The target was photosystem II extrinsic protein V from Synechococcus sp.

Target sequence: AELTAETRTVKLNPQGDNVTLSLKQVAEGKQLFAYACGQCHVGGITKTDPNVGLDPEALALATPPRDSVESLVDYLHNPTTYDGEREISELHPSTKSTDIFPKMRNLTEDDLVAISGHILLQPKIVGTKWGGGKIYY

Starting nanobody, numbered sequentially along the chain: QVQLVESGGALVQPGGSLRLSCAASGFSISDNLMRWYRQAPGKEREWVAGINSDGSRTSYEDSVEGRFTISRDDARNTVYLQMNSLKPEDTAVYYCTKFSSDPSTGELVIYWGQGTQVTVSS

Predicted complex (target, then binder):
């Protein structure tokens, strides 16, 4: 799909407000996602748990839902289990666990916004391929 | 126009307490996740605390958990940070933020207040 303003429009917050990612944010998000997240999440999967990826359904069904820029940035500051019951910064990259996950060191709030934008944008560009879907013939 | 005005920063002795305020105008905080950040001299801004739109979930950076409390008063359009048991390492300019859509372009922008200085020193 083309990178039109409509395609670049993603959910800003859990209330459902929308925001358009700038072309700069799109480009930076791709690079930063590959750098900081790609070891485990290439193609929107989760290599350590293939049943829970970064596809839209998985993000929406998390507790709290993680299908907006605000909620993804919150996760990157303070990650939790899928059911929201426990904080897991010692097990998942975050800004509070940069001693364990040094690629998170020095990521700014603008960088986290761009990463989150990349995650939300990918289903709009590559559809069900994001999150490990296969195309069958 | 979106504005965020932080206040309540002061010079305080170690072990002391302060309550910071972030007064918002140009939008309602009731629809927004609100966050506090701080920037110590020579360091990047770091996240301190967050509170979701209905106040049901709060989260804190490890070094402040148990000492700082974020709260909101949607009727006054204000977010608070109660800081207890203050330490010299809490010395910083404290900010609140809002993620927003630029009204002219629709593009994502982060608004920051001007900050309020907290100094913990004997």
């Amino acid at each position: 799909a083309e990178l039109t303003a409509e395609t670049r429009t993603v959910k800003l917050n859990p209330q459902g407000d929308n925001v358009t990612l700038s072309l700069k944010q799109v480009a930076e998000g791709k690079q930063l996602f590959a750098y900081a997240c790609g070891q485990c999440h290439v193609g929107g999967i989760t290599k350590t748990d293939p049943n829970v990826g970064l596809d839209p359904e998985a993000l929406a069904l998390a507790t709290p839902p993680r299908d907006s820029v605000e909620s993804l940035v919150d996760y990157l500051h303070n990650p939790t289990t899928y059911d929201g019951e426990r904080e897991i910064s010692e097990l998942h990259p975050s800004t509070k666990s940069t001693d364990i996950f040094p690629k998170m060191r020095n990521l700014t709030e603008d960088d986290l916004v761009a990463i989150s934008g990349h995650i939300l944008l990918q289903p709009k560009i590559v559809g069900t391929k994001w999150g490990g879907g296969k195309i069958y013939y | 126009q979106v504005q965020l005005v932080e206040s309540g920063g002061a010079l305080v002795q170690p072990g002391g307490s302060l309550r910071l305020s972030c007064a918002a105008s140009g939008f309602s905080i009731s629809d927004n996740l609100m966050r506090w950040y701080r920037q110590a001299p020579g360091k990047e801004r770091e996240w301190v605390a967050g509170i979701n739109s209905d106040g049901s979930r709060t989260s804190y950076e490890d070094s402040v958990e148990g000492r700082f409390t974020i709260s909101r008063d949607d009727a006054r359009n204000t977010v608070y940070l109660q800081m207890n048991s203050l330490k010299p390492e809490d010395t910083a300019v404290y900010y609140c933020t809002k993620f927003s859509s630029d009204p002219s372009t629709g593009e994502l922008v982060i608004y920051w207040g001007q900050g309020t200085q907290v100094t913990v020193s004997s």

All structures and binding effects described here were computed, not measured.

The first mutant carried p.Leu33Gly, and its predicted binding was on par with that of the starting design, which remained the current lead. In CDR1, Leu33 had rested against target Asp74, whereas glycine only grazed target Glu70. Binder Arg35 gained salt bridges to both acids, perhaps offsetting the lost packing.

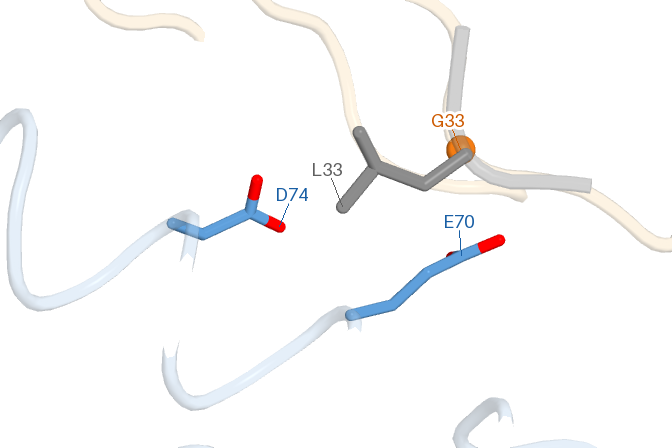
Position 33 in p.Leu33Gly, with the old side chain gray, the new residue orange, and target Glu70 and Asp74 blue. Only one of the repeated predictions is pictured each time, with dashes for its possible hydrogen bonds; some don't hold up in repeat predictions, and the text doesn't count them.

With p.Phe99Thr, predicted affinity fell sharply. In CDR3, Phe99 had lain against the target's helical residues Val69, Glu70, Val73, Glu109 and Val113. The mutant could not be placed reliably, suggesting that threonine was too small and polar for this valine-rich patch.

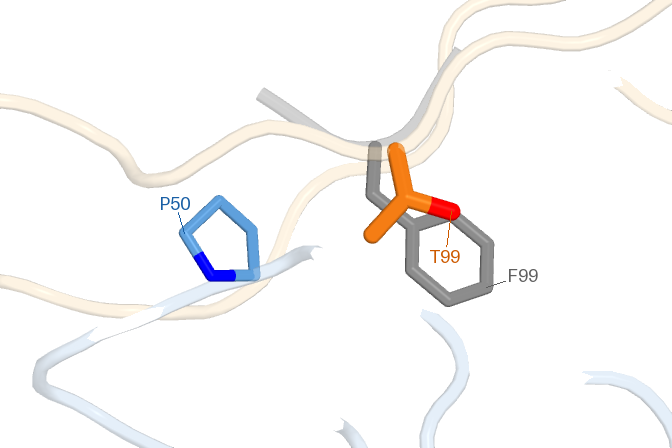
The p.Phe99Thr site and target Pro50, with the current lead overlaid on the mutant.

For p.Arg57Tyr, the modelled interface bound worse. Arg57 in CDR2 had only skimmed the target, while tyrosine hydrogen-bonded to target Asn78 and leaned on Thr80. Binder Leu108 lost its packing against target Leu12, but the contacts did not clearly explain the decline.

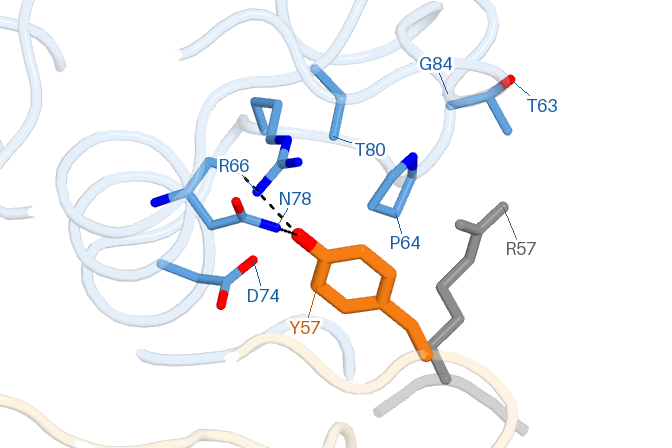
The p.Arg57Tyr site with target Pro64, Asn78 and Thr80.

For p.Asn32Tyr + p.Leu33Phe + p.Ser101Val, binding was expected to hold, and the current lead stayed. In CDR1, Tyr32 remained peripheral, while Phe33 kept target Asp74 and added Pro14 and Glu70. Val101 in CDR3 settled against target Val19. The extra contact brought no evident net benefit.

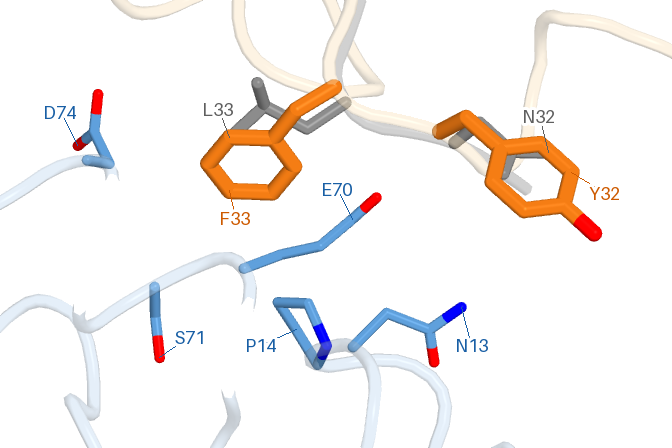
The p.Asn32Tyr + p.Leu33Phe sites with target Asn13, Pro14, Glu70 and Asp74.

The combination p.Arg57Leu + p.Gly106Thr + p.Leu108Ile was predicted to make the binder far less potent. In CDR3, Gly106 and Leu108 had formed backbone hydrogen bonds with target strand residue Thr20. No dependable complex emerged. Two β-branched side chains may have disturbed that pairing, although neither was tested alone.

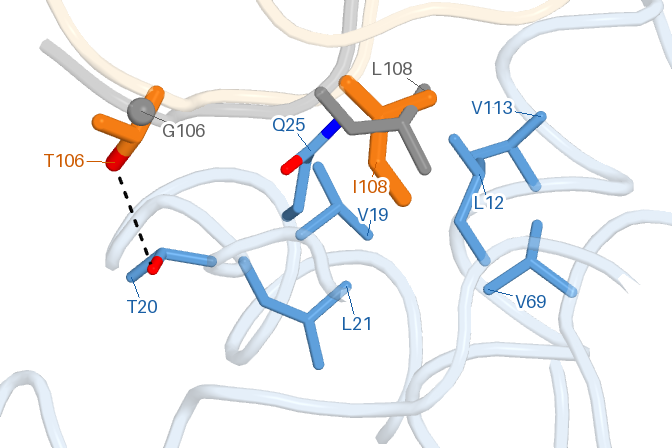
The p.Gly106Thr + p.Leu108Ile sites with target Val19, Thr20, Val69 and Val113.

Bearing p.Asp31Asn + p.Arg57Tyr + p.Phe99Ile, the nanobody was predicted to bind much less readily. Binder Asp31 had touched target Gln15, and Phe99 had covered the valine patch. Without a trustworthy structure of the mutant, the loss could not be traced to any one substitution.

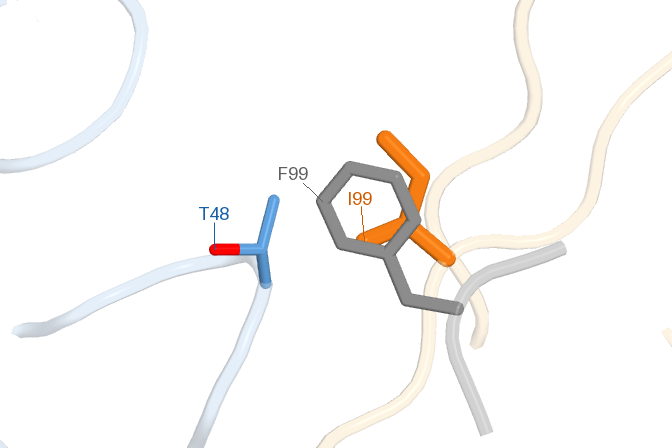
The p.Phe99Ile site and target Thr48, with the current lead overlaid on the mutant.

Next came p.Phe99Met, whose computed binding was stronger, making it the current lead. Methionine kept target Val69, Glu70, Val73 and Val113, left Glu109 and reached Leu12. Binder Leu33 also gained a backbone hydrogen bond to target Glu70. A flexible hydrophobic chain plausibly fitted the patch better than a rigid ring.

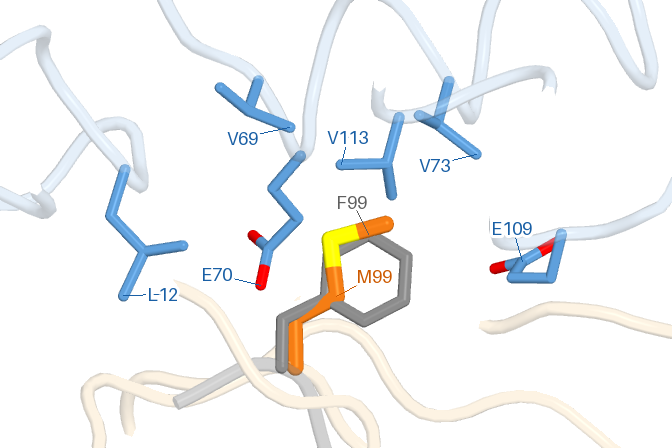
The p.Phe99Met site with target Leu12, Val69, Val73 and Val113.

With p.Arg57Thr + p.Ser59Leu + p.Glu107Gln, predicted affinity dropped steeply. In the current lead, Arg57 had hydrogen-bonded to the backbone of target Gly84, Ser59 had met target Asn78, and Glu107 had met target Ser22. Disturbing CDR2 and CDR3 together may have removed too much support, but the mutant's placement was too uncertain to tell.

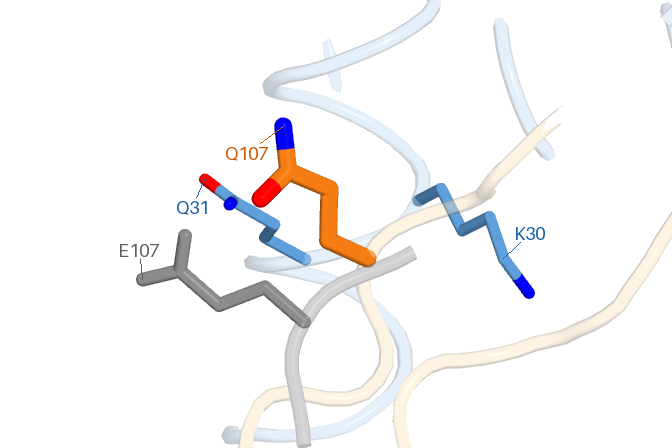
The p.Glu107Gln site and target Lys30 and Gln31, with the current lead overlaid on the mutant.

For p.Ser101Asn + p.Gly106Met + p.Glu107Asn, the modelled interface bound far worse, with no convincing arrangement. All three positions lay in CDR3, beside the target segment from Asn18 to Ser22. Glycine permits backbone angles that other residues resist, so its loss may have hindered pairing with target Thr20.

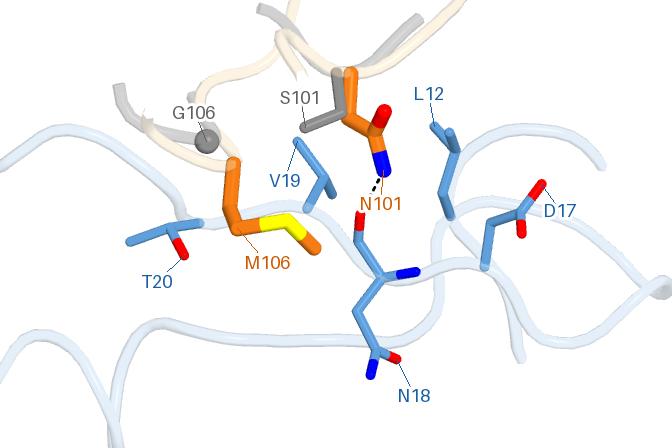
The p.Ser101Asn + p.Gly106Met sites with target Asn18, Val19 and Thr20.

For p.Asn32Tyr + p.Leu33Phe + p.Arg57Tyr, binding was expected to rise, and this mutant became the current lead. Tyr57 exchanged arginine's contacts for hydrogen bonds to target Asp74 and Asn78, and binder Ser59 also bonded to that aspartate. Phe33 kept leucine's partners, while Tyr32 made only glancing contact. Because p.Arg57Tyr alone had been unfavorable, its value probably depended on its surroundings, now including the CDR1 aromatics and Met99.

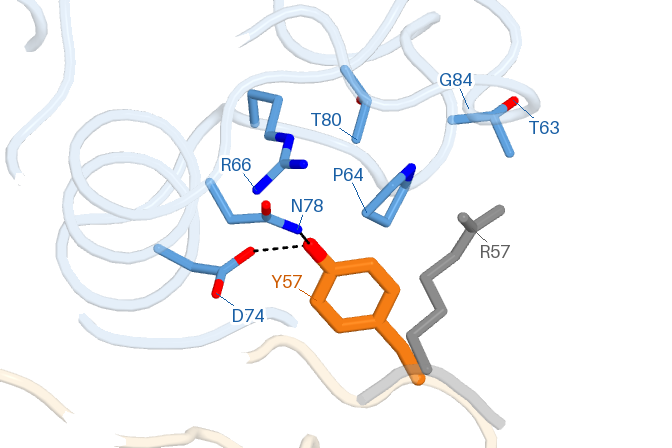
The p.Arg57Tyr site with target Pro64, Asp74, Asn78 and Gly84.

The set p.Met99His + p.Leu108His + p.Ile110His was predicted to leave the binder far less potent. All three original CDR3 side chains had converged on target Val113, and Met99 and Leu108 also shared target Val69. Polar imidazole rings probably suited this hydrophobic surface poorly, and no credible binding mode was found.

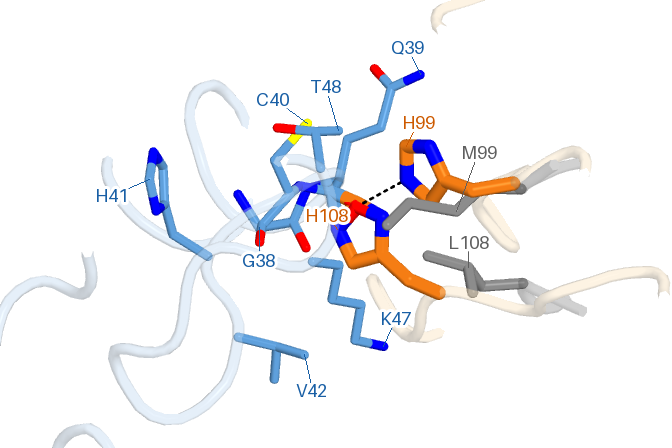
The p.Met99His + p.Leu108His sites and target Gln39, His41 and Lys47, with the current lead overlaid on the mutant.

Carrying p.Ser101Pro, the nanobody was predicted to bind as before, so the current lead was retained. Like serine, proline merely brushed target Leu12, Asn18 and Val19, suggesting a tolerant edge position. Elsewhere, CDR1 gained some packing, while binder Tyr57 lost its hydrogen bond to target Asn78.

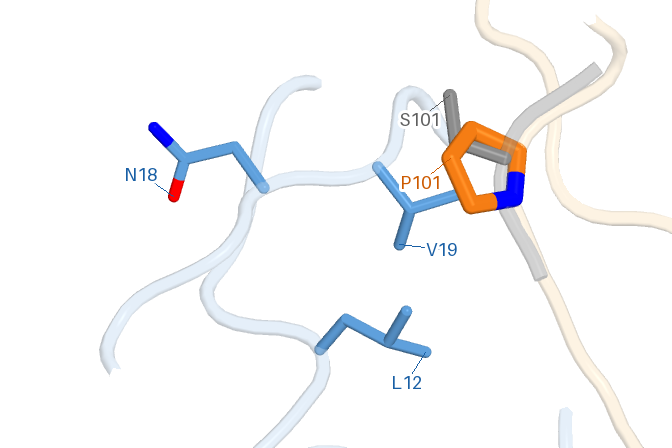
The p.Ser101Pro site with target Leu12, Asn18 and Val19.

The mutant p.Tyr57Arg + p.Met99Ile + p.Ile110Thr had computed binding on par with the current lead and was not carried forward. Arg57 formed a salt bridge with target Asp74 but approached the target's like-charged Arg66. Ile99 covered only target Val73 and Val113, and Thr110 traded packing for a hydrogen bond to target Asp110. The polar gains may have balanced the repulsion and reduced packing.

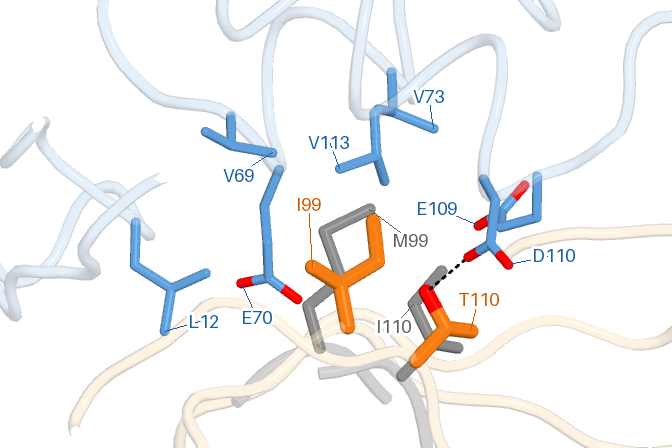
The p.Met99Ile + p.Ile110Thr sites with target Val73, Asp110 and Val113.

With p.Met99Ile + p.Ser100Gly + p.Ser101Gln, predicted affinity rose, and the mutant became the current lead. Ile99 left target Glu70 and gained Leu12 alongside Val69, Val73 and Val113, a wholly hydrophobic set of partners. Gln101 reached target Val19, and binder Tyr32 settled onto target Leu12. Gly100 made little contact but may have let CDR3 adjust. No single substitution could be credited.

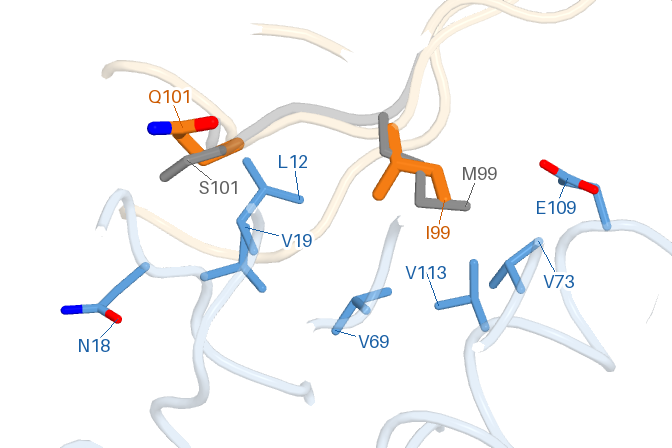
The p.Met99Ile + p.Ser101Gln sites with target Leu12, Val19, Val69 and Val73.

For p.Asp31Gln + p.Gly106Tyr + p.Leu108Phe, the modelled interface bound far worse and had no well-defined geometry. The backbone of Asp31 had bonded to target Asn13, while Leu108 had nestled among target Val19, Val69 and Val113. Rings at binder positions 106 and 108 may have crowded the pairing with target Thr20.

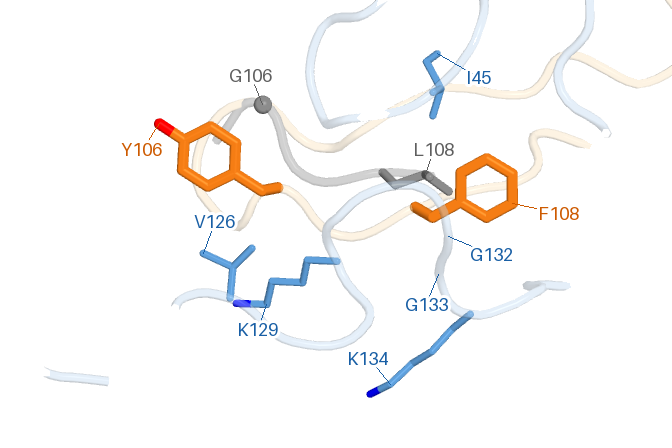
The p.Gly106Tyr + p.Leu108Phe sites and target Ile45, Val126 and Lys129, with the current lead overlaid on the mutant.

For p.Ile99Phe, binding was expected to fall slightly, so isoleucine stayed. The ring kept the same hydrophobic partners but also pressed against target Glu70 and Glu109, and binder Tyr32 lost its packing on target Leu12. This isolated change suggested a modest preference for an aliphatic side chain that stopped short of the patch's acidic rim.

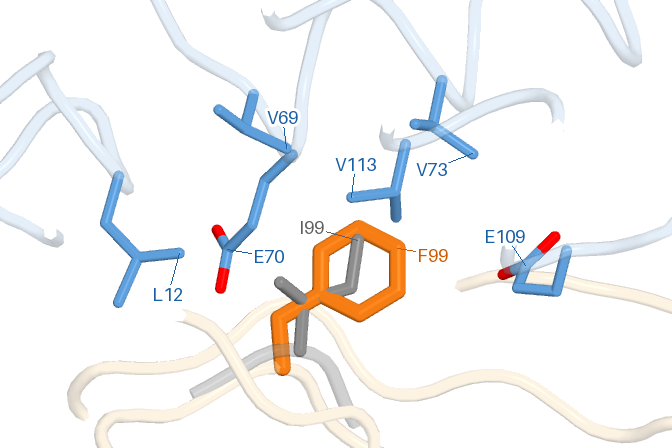
The p.Ile99Phe site with target Leu12, Glu70, Val73 and Glu109.

The combination p.Tyr57Lys + p.Ser59Leu + p.Gly106His was predicted to render the binder much less potent. Lys57 lost tyrosine's hydrogen bonds to target Asp74 and Asn78, and Leu59 placed a nonpolar group against that aspartate where a hydroxyl had bonded. His106 kept the backbone bond to target Thr20, so the CDR2 losses seemed the likelier cause.

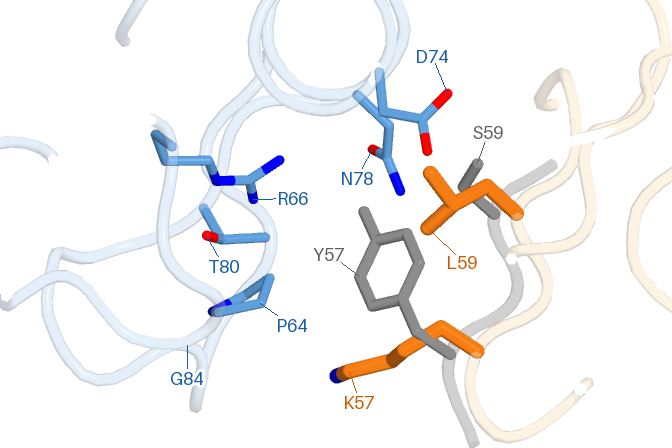
The p.Tyr57Lys + p.Ser59Leu sites with target Asp74, Asn78 and Gly84.

The best design overall differed from the start by p.Asn32Tyr + p.Leu33Phe + p.Arg57Tyr + p.Phe99Ile + p.Ser100Gly + p.Ser101Gln. It was predicted to bind far better, through a confidently modelled interface.

Final sequence: QVQLVESGGALVQPGGSLRLSCAASGFSISDYFMRWYRQAPGKEREWVAGINSDGSYTSYEDSVEGRFTISRDDARNTVYLQMNSLKPEDTAVYYCTKIGQDPSTGELVIYWGQGTQVTVSS

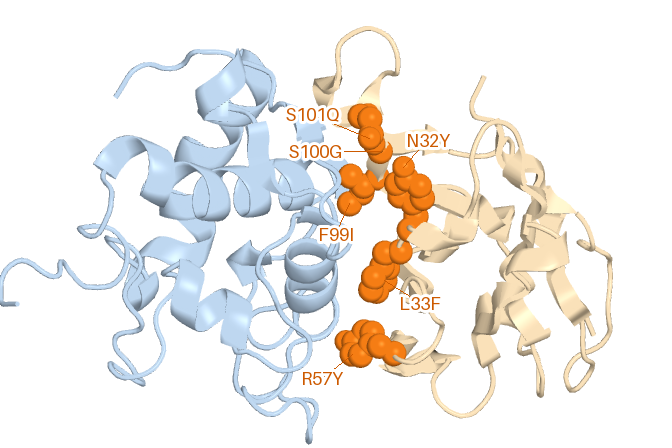
The whole final complex, with the target pale blue, the binder pale orange, and side chains differing from the start as orange spheres.

The predictions favored a hydrophobic CDR3 over the target's Leu12, Val19, Val69, Val73 and Val113. Binder position 99 did best with isoleucine or methionine, supported by Leu108 and Ile110, while Gly106 and Leu108 paired with the backbone of target Thr20. In CDR2, the hydroxyl-bearing Tyr57 and Ser59 suited target Asp74 and Asn78 when accompanied by binder Tyr32 and Phe33. Binder Arg35, Tyr37, Trp47 and Asp62 added contacts around target Glu70, His77, Lys96 and Glu109, but were never varied.

Binder positions 33 and 101 tolerated quite different side chains. The predictions disfavored a small polar residue at 99, histidines across the hydrophobic cluster, and every mutant that replaced Ser59, Gly106, Glu107 or Leu108, although those four were changed only in combinations.